# Mutations in a minibinder against an MmcQ/YjbR family protein

The target is an MmcQ/YjbR family DNA-binding protein from Actinomycetota.

Target sequence: MTGDEVFDTIAHEMTALDGVSRNHRGSLIVSGSSSGAVRAMTSGGQVVVKLDPMRTAALVDAGVGTHYKGQKNAWLQLPADLDFDHVRGLILEALTA

Starting minibinder: SALEEVKKFIERIESGEIKEVKELSEEDKELILRLAKEFLHKARYNIVKYILETVGDDKKLAILAAAKRIERNIKRRLAREAGLGEEEEDD

This is the structural model for those sequences.
């Protein structure tokens, strides 16, 4: 499965939850008081998740993923071959972070 | 207090005392659900409920992330009540 297909499968599951939706670009959004609540998306066929910045840095150091666009912030880019259940766990973490 | 409760919960996860979500006692589940209902936006509360109801690896870190957001929201409420400046909650 491609990263887009993995993401779409997981996003379908997550949008069954009240308050979780996809925007017009297909990114996962959690509703709340703040606008622009994108928590996960795809870019270049890879899943990208928004975590706590220290958590993202730790995962990059462990070799799980890379900094999205090379920027040291909350966004973690996942490799295309990351196990499905691992990607799903990271998306769940992003939805609660 | 709620702050002390969530801090202890976070410590138990980070120390490795709680290794998997399925190891949460009913008391722990009731605690985190009560705190999530009071201190998280409804959408995140629903996600916490979903995590606690499903089976799977790698969900402990989602619960930890939720607990840390609860802790931040409690601290912001306390600062607001004390007349300190505040930042808008991010859900």
């Amino acid at each position: 499965m491609t990263g887009d297909e993995v993401f779409d499968t997981i996003a379908h599951e997550m949008t069954a939850l009240d308050g979780v939706s996809r925007n017009h670009r297909g990114s996962l959004i959690v509703s709340g008081s703040s606008s622009g609540a994108v928590r996960a998306m795809t870019s270049g066929g890879q899943v990208v998740v928004k975590l706590d910045p220290m958590r993202t840095a730790a995962l990059v150091d462990a070799g799980v993923g890379t900094h999205y666009k090379g920027q040291k912030n909350a966004w973690l880019q996942l490799p295309a071959d990351l196990d499905f259940d691992h990607v799903r766990g990271l998306i769940l973490e992003a939805l609660t972070a | 207090s709620a702050l002390e409760e969530v801090k202890k919960f976070i410590e138990r996860i980070e120390s490795g005392e709680i290794k998997e979500v399925k190891e949460l006692s009913e008391e722990d589940k009731e605690l985190i659900l009560r705190l999530a209902k009071e201190f998280l936006h409804k959408a995140r509360y629903n996600i916490v409920k979903y995590i606690l109801e499903t089976v799977g690896d790698d969900k402990k870190l989602a619960i930890l992330a939720a607990a840390k957001r609860i802790e931040r929201n409690i601290k912001r409420r306390l600062a607001r009540e004390a007349g300190l400046g505040e930042e808008e909650e991010d859900d």

All structures and mutation effects described here are computed predictions, not experimental measurements.

## K42Y

Binder K42, in helix 3, grazes target D18. Tyrosine here is predicted to impair binding severely, so the starting design remains the template. The variant cannot be placed reliably on the target, and the faint original contact does not explain so large an effect.

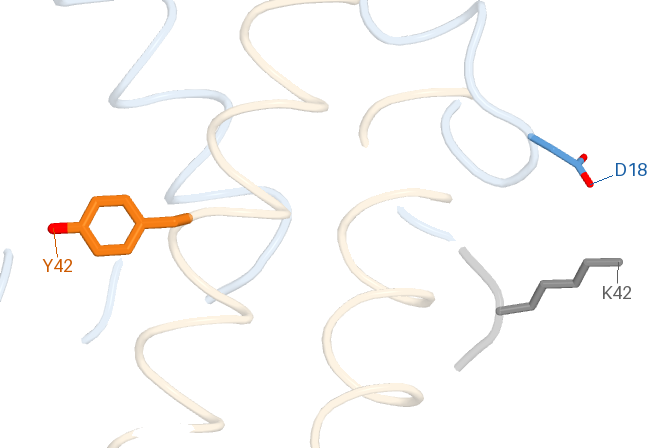
K42Y overlaid on the template pose near target D18, with the old side chain gray, the new one orange and target residues blue. Here and below, any dashes link polar atoms that lie close in one sampled model; a bond that most other predictions lack is treated as absent in the text.

## G56P + D58H

In the binder loop between helices 3 and 4, G56 has no stable target contact, while D58 brushes target D85, H86 and G89. The modelled interface improves, and this variant becomes the template. Neither new residue makes a lasting contact. Proline may stiffen the loop, and histidine may relieve repulsion from target D85, but their contributions cannot be separated.

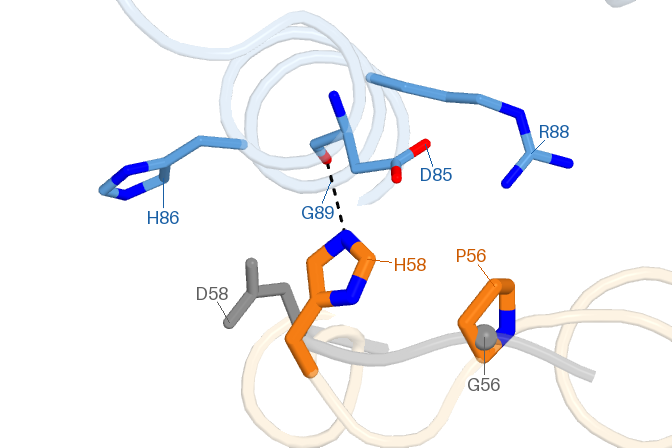
G56P + D58H with target D85, H86, R88 and G89.

## R69L + D91Q

Binder R69, in helix 4, lies against target A97 and hydrogen-bonds to its backbone, close to the like-charged target R39. The binder's terminal D91 skims target G32 and S33. The pair brings a large predicted loss, with no dependable binding pose. Leucine cannot supply arginine's hydrogen bond, which may outweigh any relief of repulsion, although D91Q could also contribute.

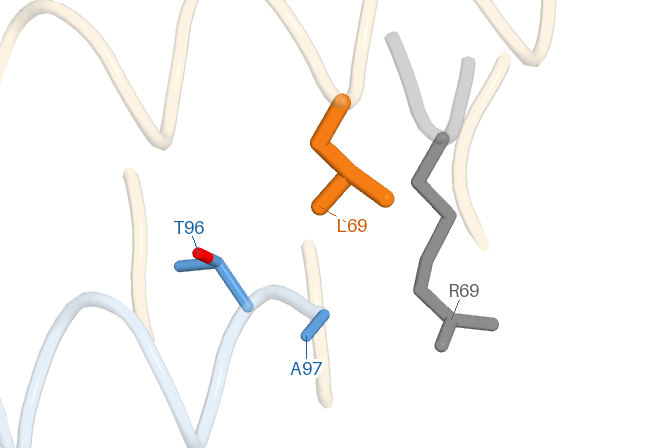
R69L with target T96 and A97.

## V55A

Binder loop residue V55 has no persistent contact with the target. Predicted affinity is lower with alanine, and valine is retained. A55 makes no stable contact either, so contacts do not explain the result; the larger side chain may help support the loop.

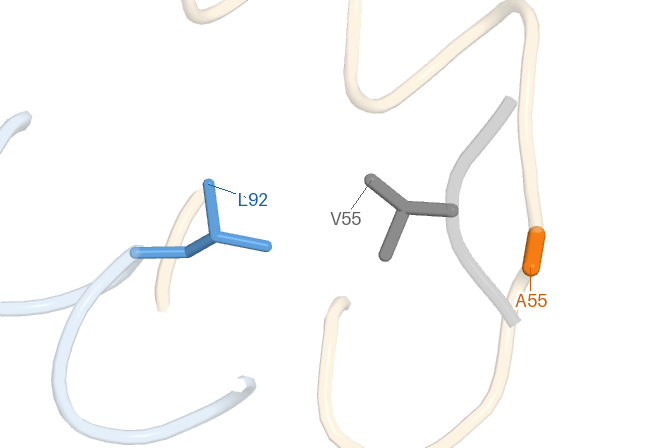
V55A with target L92.

## N46D + E88R

Binder N46, in helix 3, hydrogen-bonds to the backbone of target D18, whereas E88 in the binder's tail has no regular partner. The modelled interface deteriorates sharply, and no reliable pose emerges. Aspartate lacks asparagine's hydrogen-bond donor and would bring negative charge toward target D18, a plausible cause that is confounded with the charge reversal in the tail.

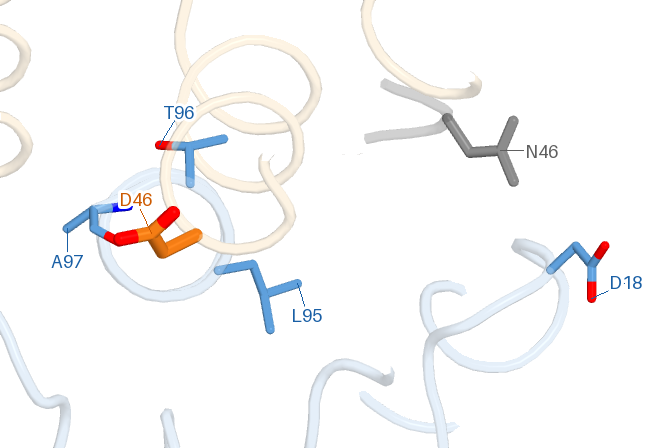
N46D overlaid on the template pose, with target D18, L95, T96 and A97.

## I47W + K59Y

Binder I47, in helix 3, nestles among target V20, V30, L95 and T96. Binder K59, at the start of helix 4, meets target R88, G89 and L92. Together the mutations are predicted to diminish binding greatly, leaving the binder's placement uncertain. Tryptophan is probably too bulky for the largely hydrophobic patch that holds isoleucine, though tyrosine may add crowding of its own.

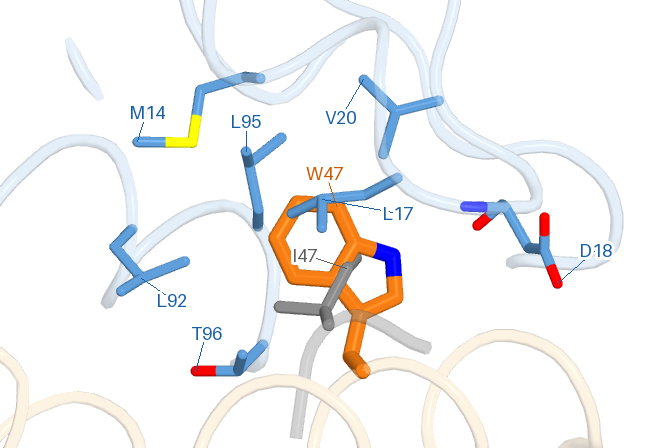
I47W with target M14, L17, V20, L92, L95 and T96.

## K59A

Binder K59 rests against target R88, G89 and L92, which puts its positive charge close to that of the arginine. Alanine is predicted to improve binding and joins the template. A59 only grazes target L92, while binder H58 gains contact with target H86 and binder Y50 loses its hydrogen bond to target R88. Reduced repulsion and a better-seated loop may more than repay the lost interactions.

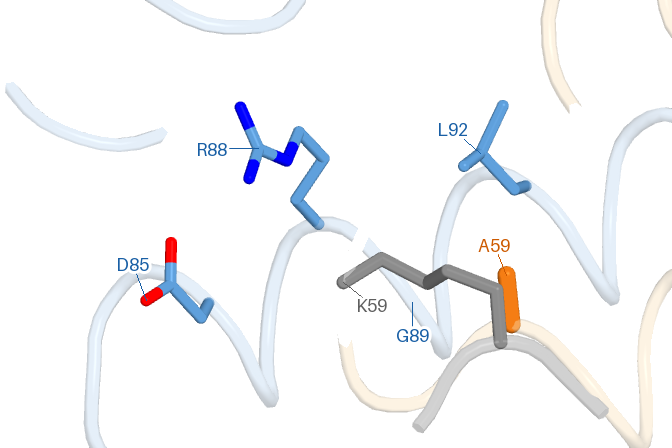
K59A with target D85, R88, G89 and L92.

## R44E + A66N

Binder R44, in helix 3, contacts target T96 and hydrogen-bonds to the backbone of target A97. Binder A66, in helix 4, lightly meets the same threonine. Predicted affinity is far lower for this variant. E44 has no stable partner, and although N66 now lies against target T96, binder A62 loses its backbone hydrogen bond to that residue and its contact with target E93. Binder A65 also leaves target T96. New interactions of binder D57 with target D85 and binder R69 with the target T96 backbone apparently cannot offset the disturbed fit, for which either mutation could be responsible.

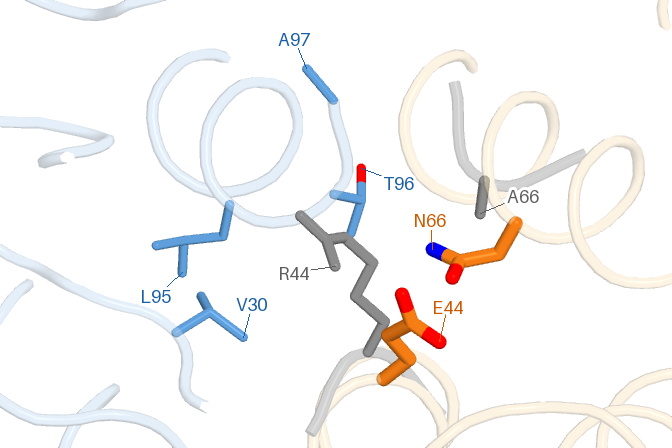
R44E + A66N with target V30, L95, T96 and A97.

## H41R

Binder H41, in the loop before helix 3, sits against target G32. Arginine produces a large predicted loss. The binder shifts, R41 merely brushes target D18, and binder I47 loses contact with target V30. The compact histidine ring may help position helix 3 in a way that the long, charged arginine cannot.

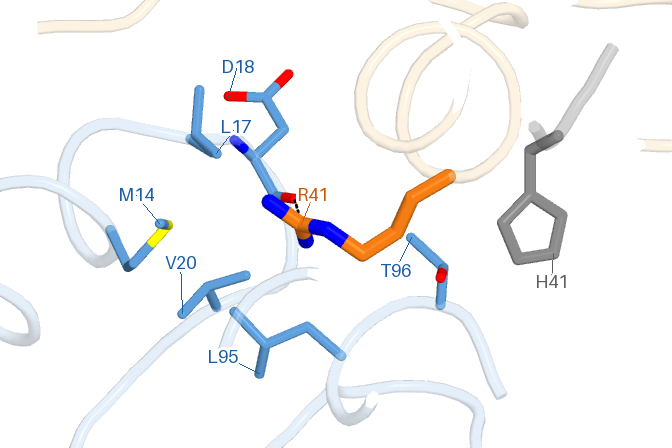
H41R with the template overlaid on the new pose, near target L17, D18, V20, L95 and T96.

## D57Y + H58S

Binder loop residue D57 lies near the like-charged target D85, and its neighbor H58 contacts target D85 and H86. This combination is predicted to impair binding. Y57 finds no steady partner, S58 only skims target D85 and G89, and binder Y50 loses its packing against target M14 and L92. Any benefit from removing the negative charge seems outweighed by looser packing, which cannot be assigned to one mutation.

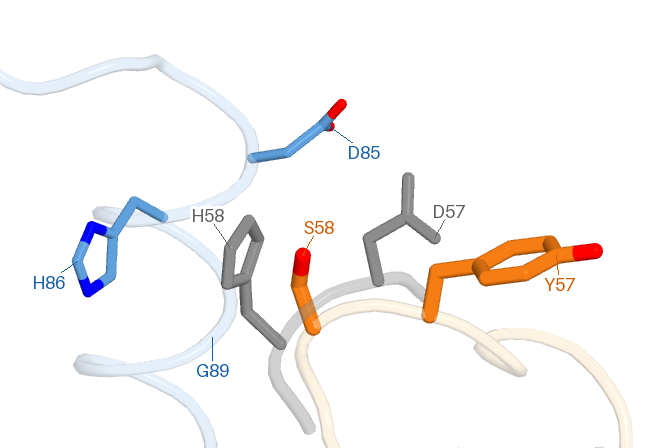
D57Y + H58S with target D85, H86 and G89.

## N46V + L61R

Binder N46 hydrogen-bonds to the target D18 backbone, and binder L61, in helix 4, leans on target R55. The modelled interface deteriorates severely, with no credible docking arrangement. Both changes are suspect: valine's side chain cannot hydrogen-bond, and arginine would bring positive charge toward target R55.

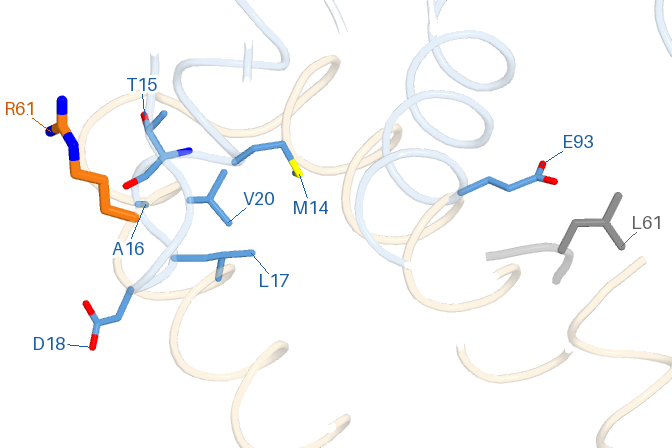
L61R overlaid on the template pose, with target M14, L17, D18, V20 and E93.

## N46H + A65R

Binder N46 bonds to the backbone of target D18, while binder A65, in helix 4, fits against target T96. Binding is predicted to diminish greatly, and the new contacts cannot be established. Histidine may miss asparagine's hydrogen-bond geometry, arginine may overfill the space around alanine, or both.

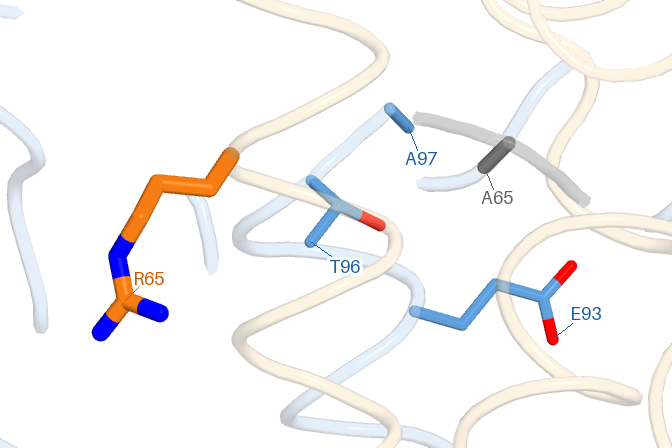
A65R overlaid on the template pose, with target E93, T96 and A97.

## A43L

Binder A43, in helix 3, lies against G19 in a target loop. With leucine, predicted affinity is much lower, and the complex has no well-defined pose. Alanine facing glycine allows the backbones to approach closely, so a larger side chain probably holds them apart.

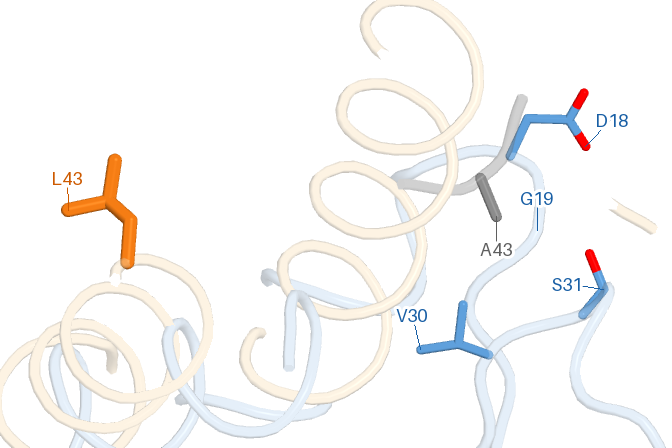
A43L overlaid on the template pose, with target D18, G19, V30 and S31.

## D91E

The binder's terminal D91 makes only glancing contact with target G32 and S33. Predicted binding is essentially unchanged, and the template keeps aspartate. E91 has no lasting contact, suggesting that this position contributes little. That points tentatively to R69L in the earlier R69L + D91Q loss, although glutamate preserves a charge that glutamine removes.

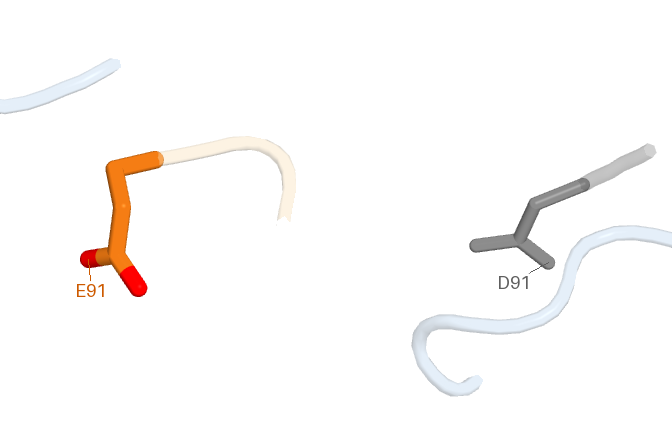
D91E with the template overlaid on the new pose and no target residue near enough to show.

## P56L + A59M

In the current template, binder loop residue P56 rests on target L92, which binder A59 also touches lightly. A large predicted loss follows these mutations, and no trustworthy pose is found. Leucine may release the constraint that proline places on the loop, while methionine may restore unwelcome bulk at the start of helix 4.

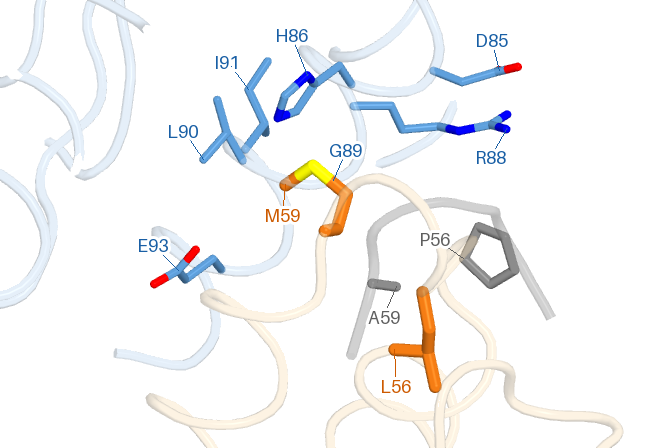
P56L + A59M overlaid on the template pose, with target D85, H86, R88, G89 and E93.

## I51F

Binder I51, in helix 3, makes a hydrophobic contact with target L92. Phenylalanine is predicted to impair binding strongly. Despite its size, F51 only grazes target L92 and T96, suggesting that a flat ring fits this surface less well than a branched aliphatic chain.

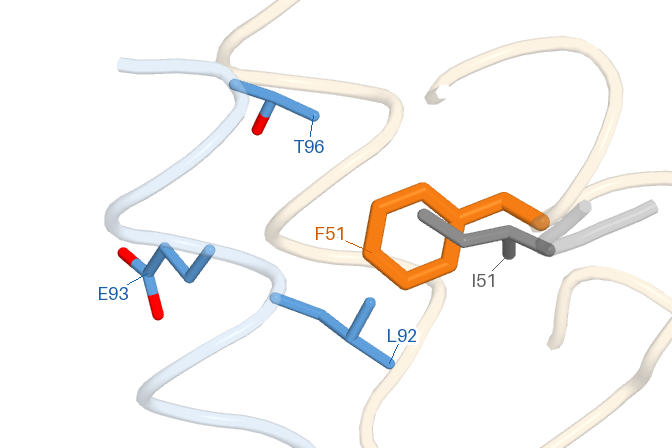
I51F with target L92, E93 and T96.

## N46Y

Binder N46, the hydrogen-bond partner of the target D18 backbone, is here mutated alone. Predicted affinity is far lower, and the binder cannot be positioned with confidence. The result fits the paired variants carrying aspartate, valine or histidine here, and suggests that this site needs the short reach and hydrogen-bond geometry of asparagine.

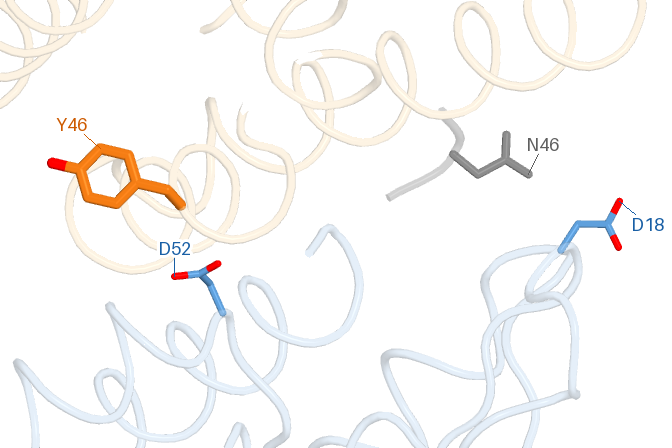
N46Y overlaid on the template pose, with target D18 and D52.

## D57P

Binder loop residue D57 holds its negative charge near target D85. Proline is predicted to boost binding, and the variant becomes the template. P57 settles against target D85 and binder L61 gains contact with target E93, although binder R44 loses its hydrogen bond to the target A97 backbone. Since D57Y + H58S also removes this charge without a gain, proline's compact shape and rigidity may matter alongside reduced repulsion.

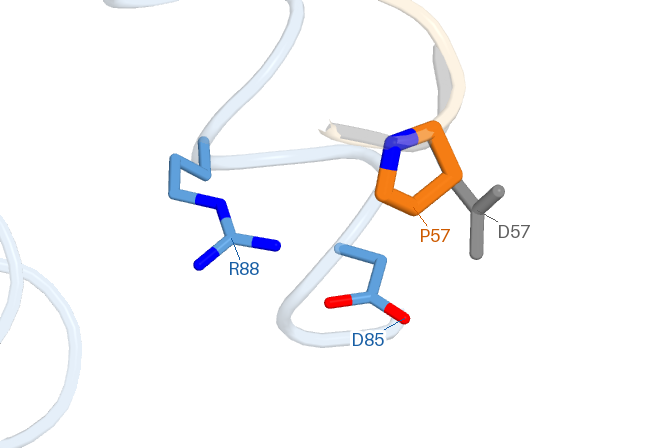
D57P with target D85 and R88.

## G56P + D57P + D58H + K59A

The best design carries these four mutations, and its confidently modelled interface is greatly improved over that of the starting design.

Final sequence: SALEEVKKFIERIESGEIKEVKELSEEDKELILRLAKEFLHKARYNIVKYILETVPPHAKLAILAAAKRIERNIKRRLAREAGLGEEEEDD

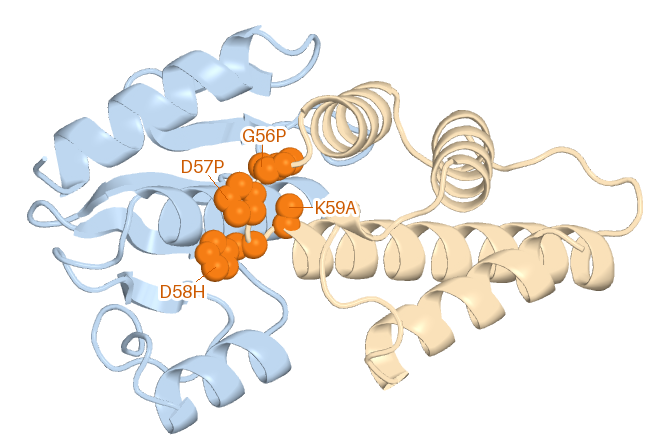
The final complex, with the target pale blue, the binder pale orange and the side chains of G56P + D57P + D58H + K59A as orange spheres.

## What the predictions favor

Binder helices 3 and 4 carry most of the interface. On helix 3, the predictions favor branched aliphatic residues at I47 and I51, facing target V20, V30, L92, L95 and T96, with a small A43 opposite target G19 and an amide at N46 for the target D18 backbone. Binder H41 is favored against target G32. Binder Y50, never mutated, covers target M14, L17 and L92 and hydrogen-bonds to target E13.

On helix 4, the small A62, A65 and A66 fit closely around target T96, and binder L61 meets target R55 and E93. Keeping these and binder R44 and R69 appears preferable, although the evidence comes only from contacts and paired mutations.

The predicted gains lie at binder positions 56 to 59: a proline-rich loop, histidine beside target D85 and H86, and a small neutral residue near target R88. The predictions argue against like charges facing target D85 or R88, bulkier side chains on the close-fitting helix faces, and assuming that binder residues with little target contact, such as K42 and V55, are free to change.